Researcher: The target is a single-stranded DNA-binding protein from Actinomycetota, possibly just one domain of it, and the binder is a nanobody of 118 residues.

Target sequence: MATQGKVDGDAKLANEVRLIGRISQEPESRELPSGDTIWTFRVVVPRAPAAVRPHQSVDALECVVWSGRLKRFVRTWHAGDVVEVSGQLRRRFYRAGGAAVSRVEVEVSSGRVIRRATSG

Starting design: QVQLQESGGGLVQAGGSLRLSCAASGTIGFIYWMGWYRQAPGKERELVAGILYGGTTYYADSVKSRFTISRDNAKNTVYLQMNSLKPEDTAVYYCAAADFDSLGDLYWGQGTQVTVSS

Folding the sequences together gives this model.
């Protein structure tokens, strides 16, 4: 077992995501059965012109926040804000309508607002 | 409306260098992408280089290693450093930009002529 970790020659596990994009809808809170509250939001990331495909000019990516400190910041975020978030992809399993389902979400570990929406 | 103004074009000898600049002005939203296209007489406009707000770049194969794109996000300005110029680089160079209001479409500058003599 390598205790020094991350040294050269080590086949590192990697799961890192950085997004810069616009929040599409107001972030929402959800209460879990444990009594814990999580926050969810969606970030729309436009594709560069060279990467645009028919019917695919953006990627809408689901984000979830578990951290208490981050919840305080996300609570102040609004639809239309341009944000930068970093985190990991996670597959979340749950039940919907009696069926087992899963989705891949970005579990946010840090983030900031780059530009607030100018709602007039 | 976003307006784009190019500068830095001109006549240069083969092997020489030019630096193009393009500044955005007017009612500017969040510009997530800026780039340069070129069009030679009788040919279609082609993407030369592009850059995202976060810094990721794209280059056409014909200009890789010779051209460098960069941007100043605070000034909404994009630059194209063109080195080792060849006669086949002769074209009108157009600045382009995309913001969240124009999603899927581009804003265009009026173009600047680059002429490379042999």
């Amino acid at each position: 077992m390598a205790t020094q970790g991350k040294v050269d020659g080590d086949a590192k596990l990697a799961n890192e995501v950085r997004l810069i994009g616009r929040i599409s809808q107001e972030p929402e809170s959800r209460e879990l059965p444990s009594g814990d509250t999580i926050w969810t939001f969606r970030v729309v990331v436009p594709r560069a012109p060279a990467a645009v495909r028919p019917h695919q000019s953006v990627d809408a990516l689901e984000c979830v926040v578990w951290s208490g400190r981050l919840k305080r910041f996300v609570r102040t975020w609004h639809a239309g804000d341009v944000v930068e978030v970093s985190g990991q992809l996670r597959r979340r399993f749950y039940r919907a309508g009696g069926a087992a389902v899963s989705r891949v979400e970005v579990e946010v570990s840090s983030g900031r607002v780059i530009r607030r929406a100018t709602s007039g | 409306q976003v307006q784009l103004q190019e500068s830095g074009g001109g006549l240069v000898q083969a092997g020489g260098s030019l630096r193009l600049s393009c500044a955005a002005s007017g009612t500017i939203g969040f510009i997530y992408w800026m780039g340069w296209y070129r069009q030679a007489p009788g040919k279609e406009r082609e993407l030369v280089a592009g850059i995202l707000y976060g810094g990721t770049t794209y280059y056409a194969d014909s200009v890789k290693s010779r051209f460098t794109i960069s941007r100043d996000n605070a000034k909404n300005t994009v630059y194209l450093q063109m080195n080792s110029l060849k006669p086949e680089d002769t074209a009108v160079y157009y600045c382009a930009a995309a913001d969240f209001d124009s999603l899927g479409d581009l804003y265009w500058g009026q173009g600047t002529q680059v002429t490379v003599s042999s």

How does the design sit?

Modeller: All three CDR loops meet the target. Numbering runs sequentially along each chain, with no antibody scheme. In CDR1, Phe30 rests on the target's Val82 and Ile114, Tyr32 on its Pro46, and Trp33 on its Ala48 and Pro49, while the Gly29 backbone hydrogen-bonds to its Arg115. In CDR2, Leu52 meets the target's Ala48, and Tyr53 its Ile20 and Ile114. From CDR3, Phe100 covers the target's Gly21, Arg22, Pro46 and Val82. Every structure and outcome here is a computer prediction, not a measurement.

Researcher: What happens with Tyr58Gly, in the binder's CDR2?

Modeller: The mutant ranks lower than the starting design. Neither tyrosine nor glycine holds a consistent contact with the target, and the binder's Tyr32 actually gains a hydrogen bond to the target's Gln56. The contacts don't explain the drop, and the start remains the running best.

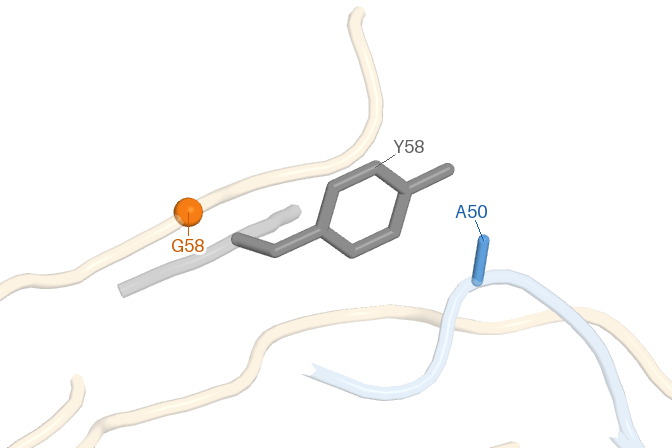
Tyr58Gly near the target's Ala50, with the old side chain in gray, the new one in orange and target residues in blue. The close-ups each come from a single predicted structure, whose polar contacts are dashed; a bond that most other predictions lack is treated as absent in the text.

Researcher: And Tyr58Val at the same spot?

Modeller: That swap is predicted to be tolerated, with no real gain, so it isn't kept. Valine also stays off the target. Elsewhere, the binder's Ile28 adds a backbone hydrogen bond to the target's Arg115, and Phe30 reaches the target's Ile20. The aromatic ring at 58 seems dispensable.

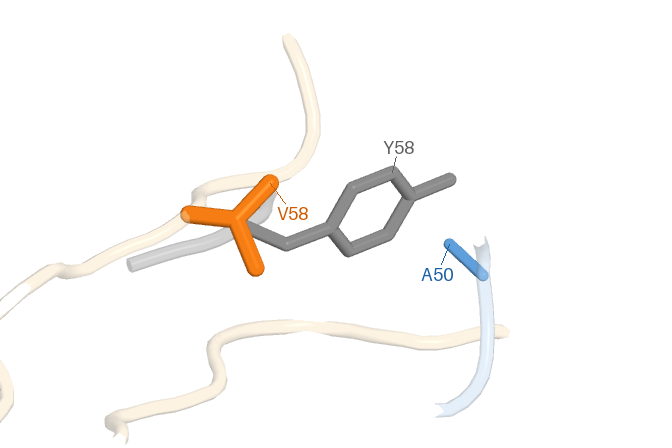
Tyr58Val, shown with the target's Ala50.

Researcher: What about Tyr32Arg in CDR1?

Modeller: It ranks far lower and is dropped. Tyrosine lays its ring against the target's Pro46, and with arginine the model finds no placement it trusts. A flexible, charged chain is probably a poor substitute for a flat ring against proline, particularly on a surface already rich in arginines.

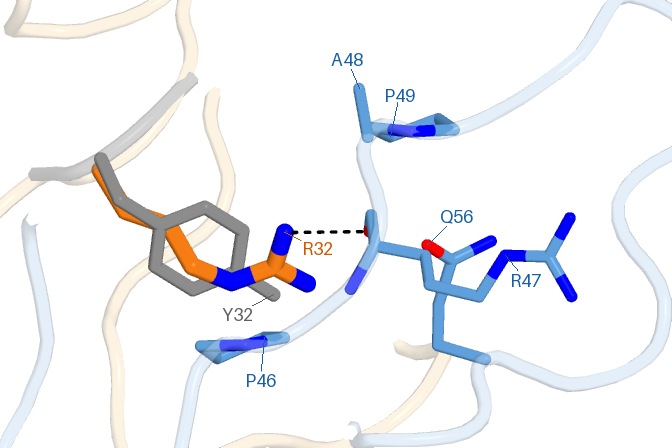
Tyr32Arg beside the target's Pro46, Arg47, Ala48, Pro49 and Gln56.

Researcher: How does Leu103Pro fare in CDR3?

Modeller: This mutant is predicted to bind more tightly, and it becomes the running best. Leucine only grazes the target's Val58, whereas proline settles against it. Proline offers a compact nonpolar surface and restricts the backbone, so it may also hold CDR3 in a shape that suits the site.

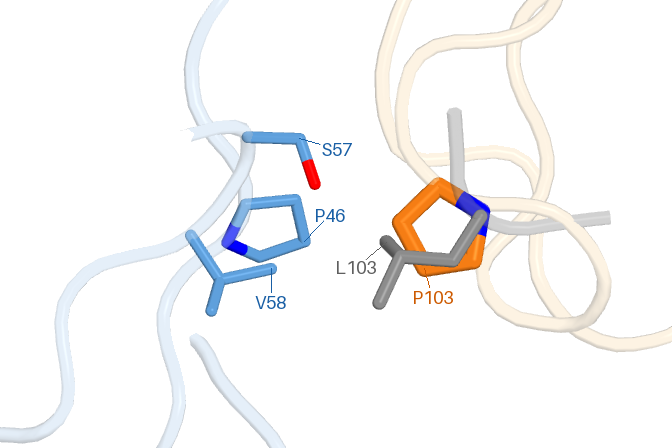
Leu103Pro with the target's Pro46, Ser57 and Val58.

Researcher: With Pro103 in place, what does Phe100Ile do in the same loop?

Modeller: It ranks higher, so Ile100 joins Pro103 in the running best. Isoleucine keeps phenylalanine's contacts with the target's Gly21, Arg22 and Pro46, and adds a backbone hydrogen bond to Arg22. The binder's Phe30 also picks up the target's Ile20. The smaller side chain plausibly lets the loop sit closer while still covering the patch.

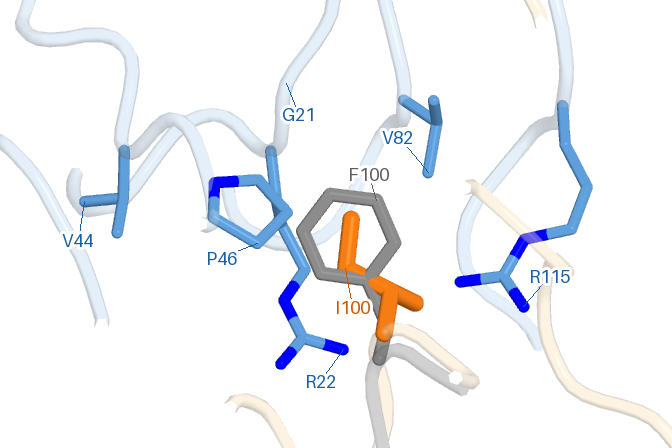
Phe100Ile among the target's Gly21, Arg22, Pro46 and Val82.

Researcher: What comes of Gly54Asp in CDR2?

Modeller: It ranks about level with the running best and isn't adopted. Glycine makes a backbone hydrogen bond to the target's Arg18; aspartate instead lies against that arginine and forms a salt bridge. The charges match, but taking them out of water has a cost, which may cancel the benefit.

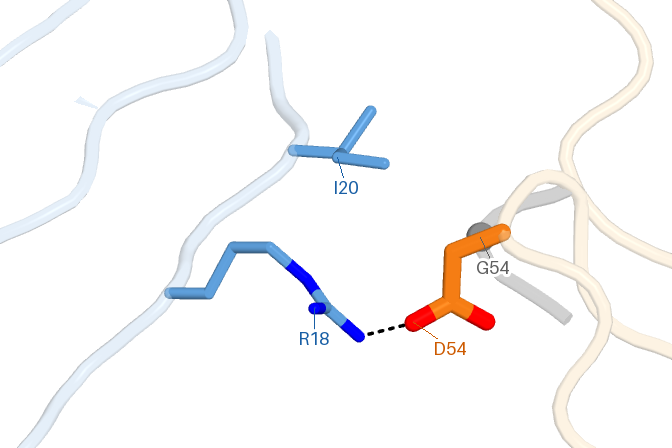
Gly54Asp next to the target's Arg18 and Ile20.

Researcher: And Trp33Leu, back in CDR1?

Modeller: The swap is predicted to be very damaging, so tryptophan stays. Its broad ring spans the target's Ala48 and Pro49, while leucine reaches only Pro49. The binder's Ile100 also loses its hydrogen bond to the target's Arg22. New contacts, from the binder's Tyr58 to Pro49 and a salt bridge from its Asp101 to the target's Arg115, evidently don't compensate.

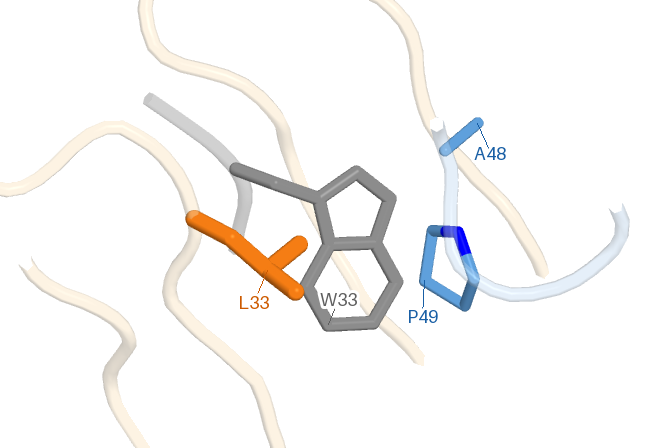
Trp33Leu with the target's Ala48 and Pro49.

Researcher: How about Ile100Tyr in CDR3?

Modeller: That ranks much worse, and Ile100 is retained. Tyrosine still covers the target's Gly21, Arg22 and Pro46, but the backbone hydrogen bond goes. The binder's Phe30 leaves the target's Ile20, although its Leu106 finds the target's Pro49. As with phenylalanine, a ring may hold the loop too far out, and the hydroxyl adds a polar group to accommodate.

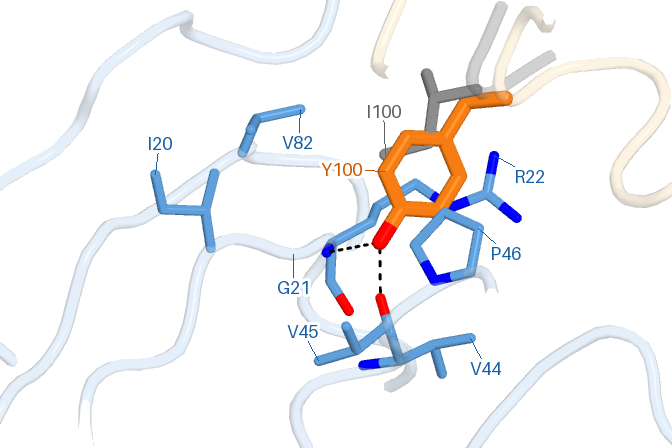
Ile100Tyr amid the target's Ile20, Gly21, Arg22, Pro46 and Val82.

Researcher: What does Pro103Phe give?

Modeller: Binding is predicted to be weaker, so proline stays. Phenylalanine loses the contact with the target's Val58 and finds no lasting replacement. Since leucine also ranks below proline, this position seems to reward a compact, constrained residue over hydrophobic bulk.

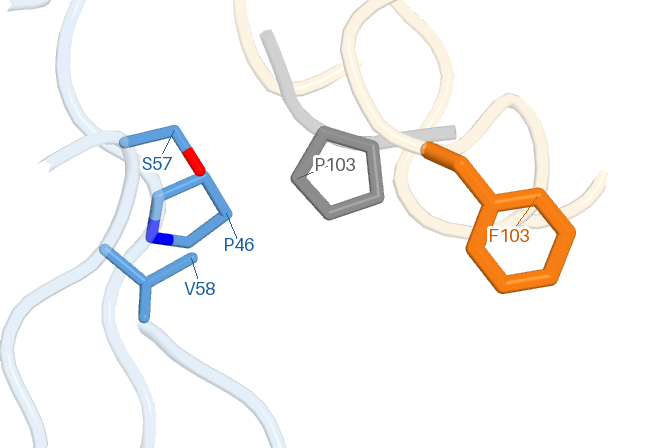
Pro103Phe near the target's Pro46, Ser57 and Val58.

Researcher: And its neighbour, with Gly104Ser?

Modeller: The swap is predicted to be harmless but no improvement, and isn't kept. Glycine brushes the target's Val52 and Ser57, while serine stays clear. The binder's Phe30 and Asp101 gain contacts with the target's Arg115, and Ile100 with its Val82. Against that, Ile100's hydrogen bond and Pro103's contact with the target's Val58 disappear. The exchanges appear to balance.

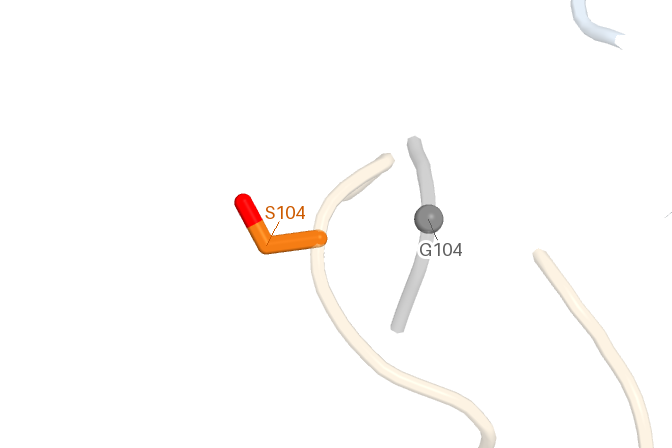
Gly104Ser, with the old binder laid onto the new pose and no target residue close enough to draw.

Researcher: What about Gly54Ala in CDR2?

Modeller: The ranking hardly moves, and the running best stands. Alanine trades glycine's backbone hydrogen bond to the target's Arg18 for light contact with Arg18 and Ile20. The binder's Ile100 again loses its hydrogen bond to the target's Arg22, so neither bond looks essential by itself.

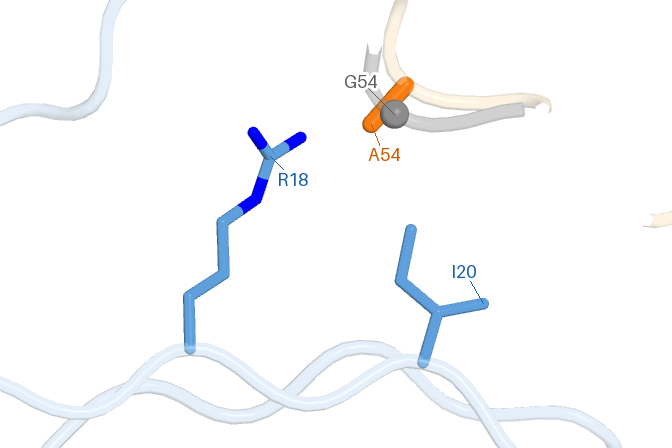
Gly54Ala beside the target's Arg18 and Ile20.

Researcher: How does Tyr32Leu do in CDR1?

Modeller: It is predicted to be severely harmful and is discarded. In place of tyrosine resting on the target's Pro46, the model gives no reliable arrangement of the complex. Leucine is uncharged, so charge alone can't account for the losses here. The likelier common cause is removal of the aromatic ring.

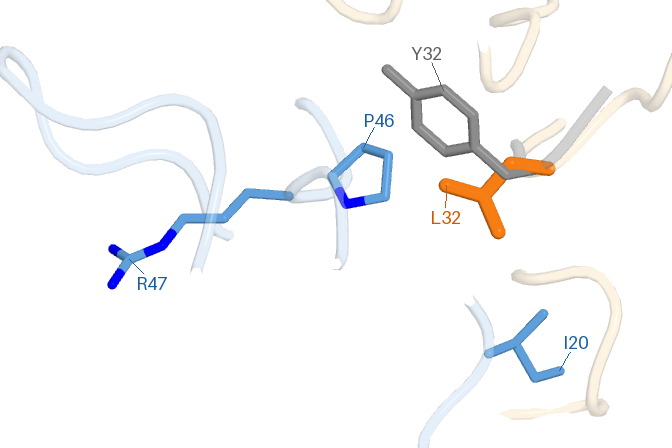
Tyr32Leu with the target's Ile20, Pro46 and Arg47.

Researcher: And Gly104Arg in CDR3?

Modeller: This mutant ranks much the same as the running best, which is unchanged. Arginine gives up glycine's faint contact with the target's Val52 and Ser57 and engages nothing consistently. The binder's Ile100 gains the target's Val82 and Asp101 pairs with its Arg115, while Pro103 leaves its Val58. Side chains at 104 probably point into solvent.

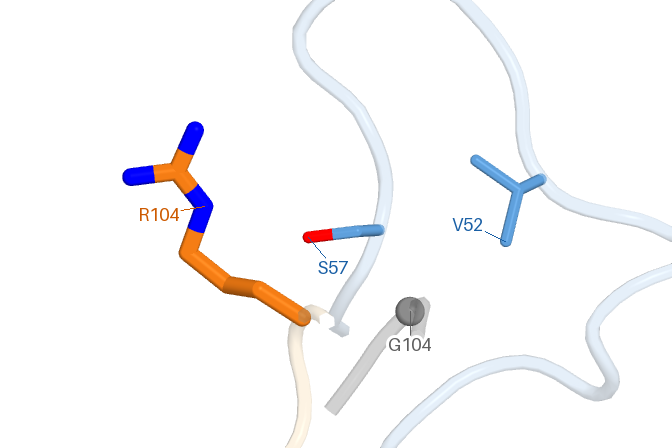
Gly104Arg near the target's Val52 and Ser57.

Researcher: What does Tyr58Gly do now that the binder carries Ile100 and Pro103?

Modeller: Here it is predicted to be tolerated, without a gain, so it isn't kept. In this background the binder's Tyr58 leans on the target's Ala48, and glycine removes that contact. The contacts don't explain why the same swap ranks lower in the starting design, but the difference suggests that outcomes can depend on background.

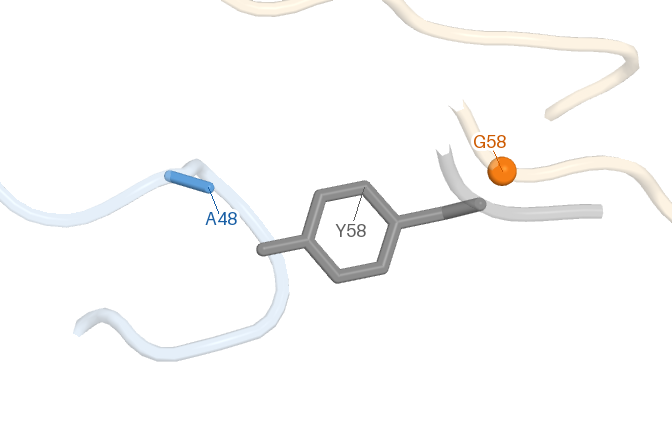
Tyr58Gly, shown with the target's Ala48.

Researcher: What about Gly29Lys in CDR1?

Modeller: It ranks neither better nor worse, and glycine stays. The backbone hydrogen bond to the target's Arg115 gives way to glancing contact with Arg115 and Thr118. A positive charge beside arginine might seem costly, but lysine is flexible and can probably keep its tip in water.

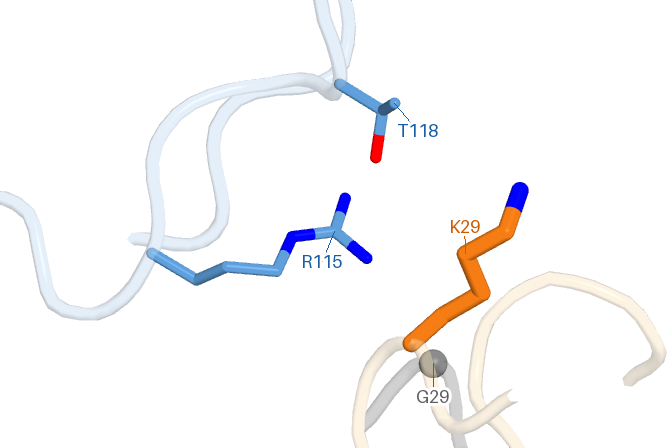
Gly29Lys next to the target's Arg115 and Thr118.

Researcher: And Tyr32Trp in that loop?

Modeller: The mutant ranks lower, so tyrosine is kept. Tryptophan retains the target's Pro46 and extends to its Arg47 and Ala48. The binder's Asp101 gains a salt bridge to the target's Arg115, but Pro103 comes off its Val58. The penalty is milder than with leucine or arginine, which fits a preference for a ring, though this one may be too large.

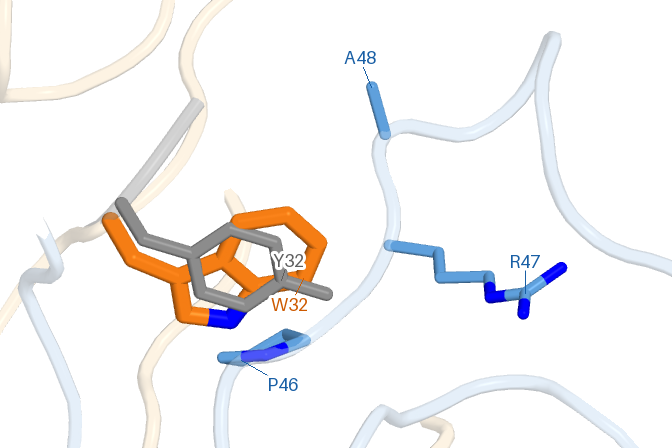
Tyr32Trp against the target's Pro46, Arg47 and Ala48.

Researcher: What happens with Trp33Ile?

Modeller: It is predicted to bind far more weakly and is set aside. Like leucine, isoleucine keeps the target's Pro49 but misses Ala48, and here the whole binder shifts. Its Phe30 moves from the target's Ile20 to Arg115, which Asp101 also engages, while Ile100's hydrogen bond and Pro103's contact with the target's Val58 are lost. Tryptophan's breadth seems to help seat the whole interface.

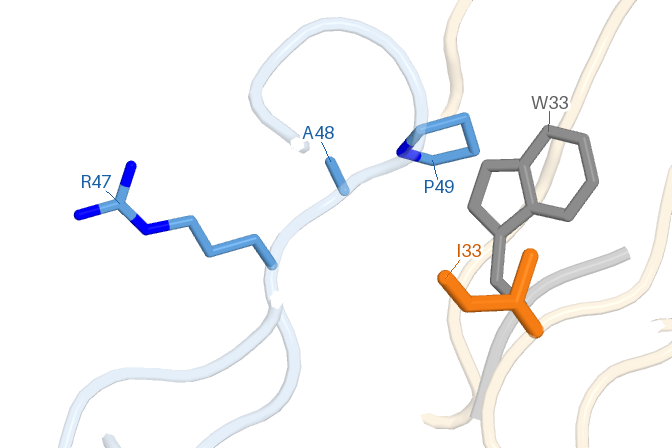
Trp33Ile with the target's Arg47, Ala48 and Pro49.

Researcher: How does Ile100Arg fare in CDR3?

Modeller: It ranks far below the running best and is dropped. Isoleucine fits against the target's Gly21, Arg22 and Pro46, whereas the arginine mutant has no dependable pose. A long positive side chain would probably both crowd this largely nonpolar patch and be repelled by Arg22.

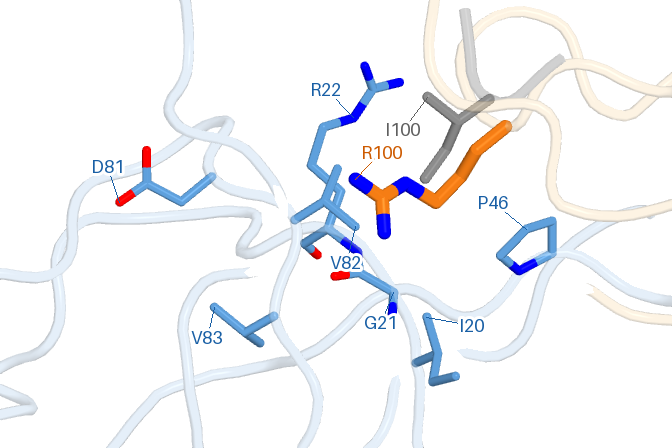
Ile100Arg laid onto the earlier design's pose, among the target's Gly21, Arg22, Pro46 and Val82.

Researcher: What about Gly54Gln in CDR2?

Modeller: The swap is predicted to be advantageous, and the mutant becomes the running best. Glutamine replaces glycine's backbone hydrogen bond to the target's Arg18 with only light contact to Arg18 and Ile20. Alanine does much the same without ranking higher, so these contacts don't explain the gain.

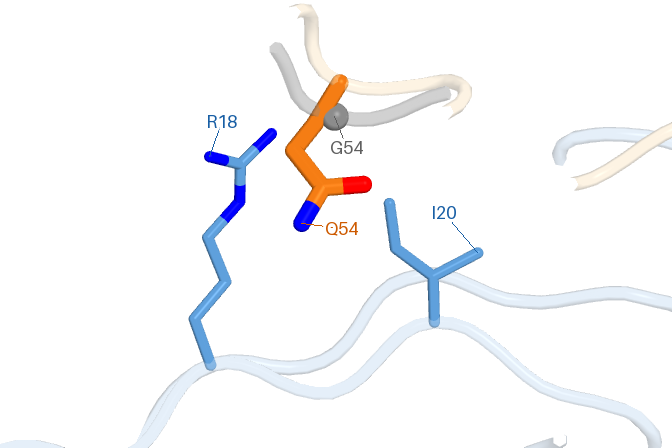
Gly54Gln beside the target's Arg18 and Ile20.

Researcher: Which design comes out best overall?

Modeller: The one carrying Leu103Pro, Phe100Ile and Gly54Gln. It ranks far higher than the start, and its predicted interface is confident.

Final design: QVQLQESGGGLVQAGGSLRLSCAASGTIGFIYWMGWYRQAPGKERELVAGILYQGTTYYADSVKSRFTISRDNAKNTVYLQMNSLKPEDTAVYYCAAADIDSPGDLYWGQGTQVTVSS

The binder's Ile28 and Gly29 make backbone hydrogen bonds to the target's Arg115. Phe30 and Tyr53 share the target's Ile20 and Ile114, with Phe30 also on its Val82. Tyr32 rests on the target's Pro46, and Trp33 on its Pro49, though no longer on Ala48. Ile100 covers the target's Gly21, Arg22 and Pro46 and hydrogen-bonds through its backbone to Arg22, which also forms a salt bridge with the binder's Asp101. Pro103 lies against the target's Val58 and makes a backbone hydrogen bond to its Ser57.

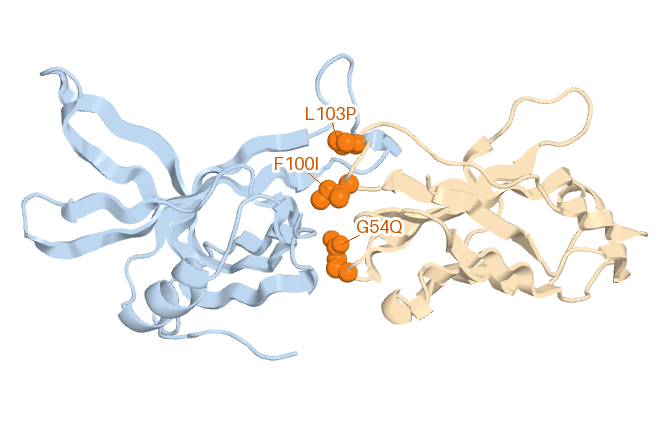
The whole final complex, with the target in pale blue, the binder in pale orange and the side chains that differ from the start as orange spheres.

Researcher: So what does this target want from a binder?

Modeller: The predictions favor well-fitted rings and nonpolar side chains on the exposed hydrophobic surface between its arginines. Binder positions 32, 33 and 100 are the most sensitive. They favor tyrosine at 32 against the target's Pro46, tryptophan at 33 over its Pro49, and a compact, branched isoleucine at 100 beside its Gly21 and Arg22. Proline is preferred at 103, next to the target's Val58, and glutamine at 54, for unclear reasons. The binder's Phe30 and Tyr53 cover the patch around the target's Ile20 and Ile114, but no swap tests them. Binder positions 29 and 104 accept the swaps tried, and 58 mostly does.

The predictions argue against replacing the rings at 32 or 33 with aliphatic chains, putting arginine at 32 or 100, or using larger residues at 32, 100 or 103. An extra salt bridge or a wider contact doesn't by itself make a design rank higher.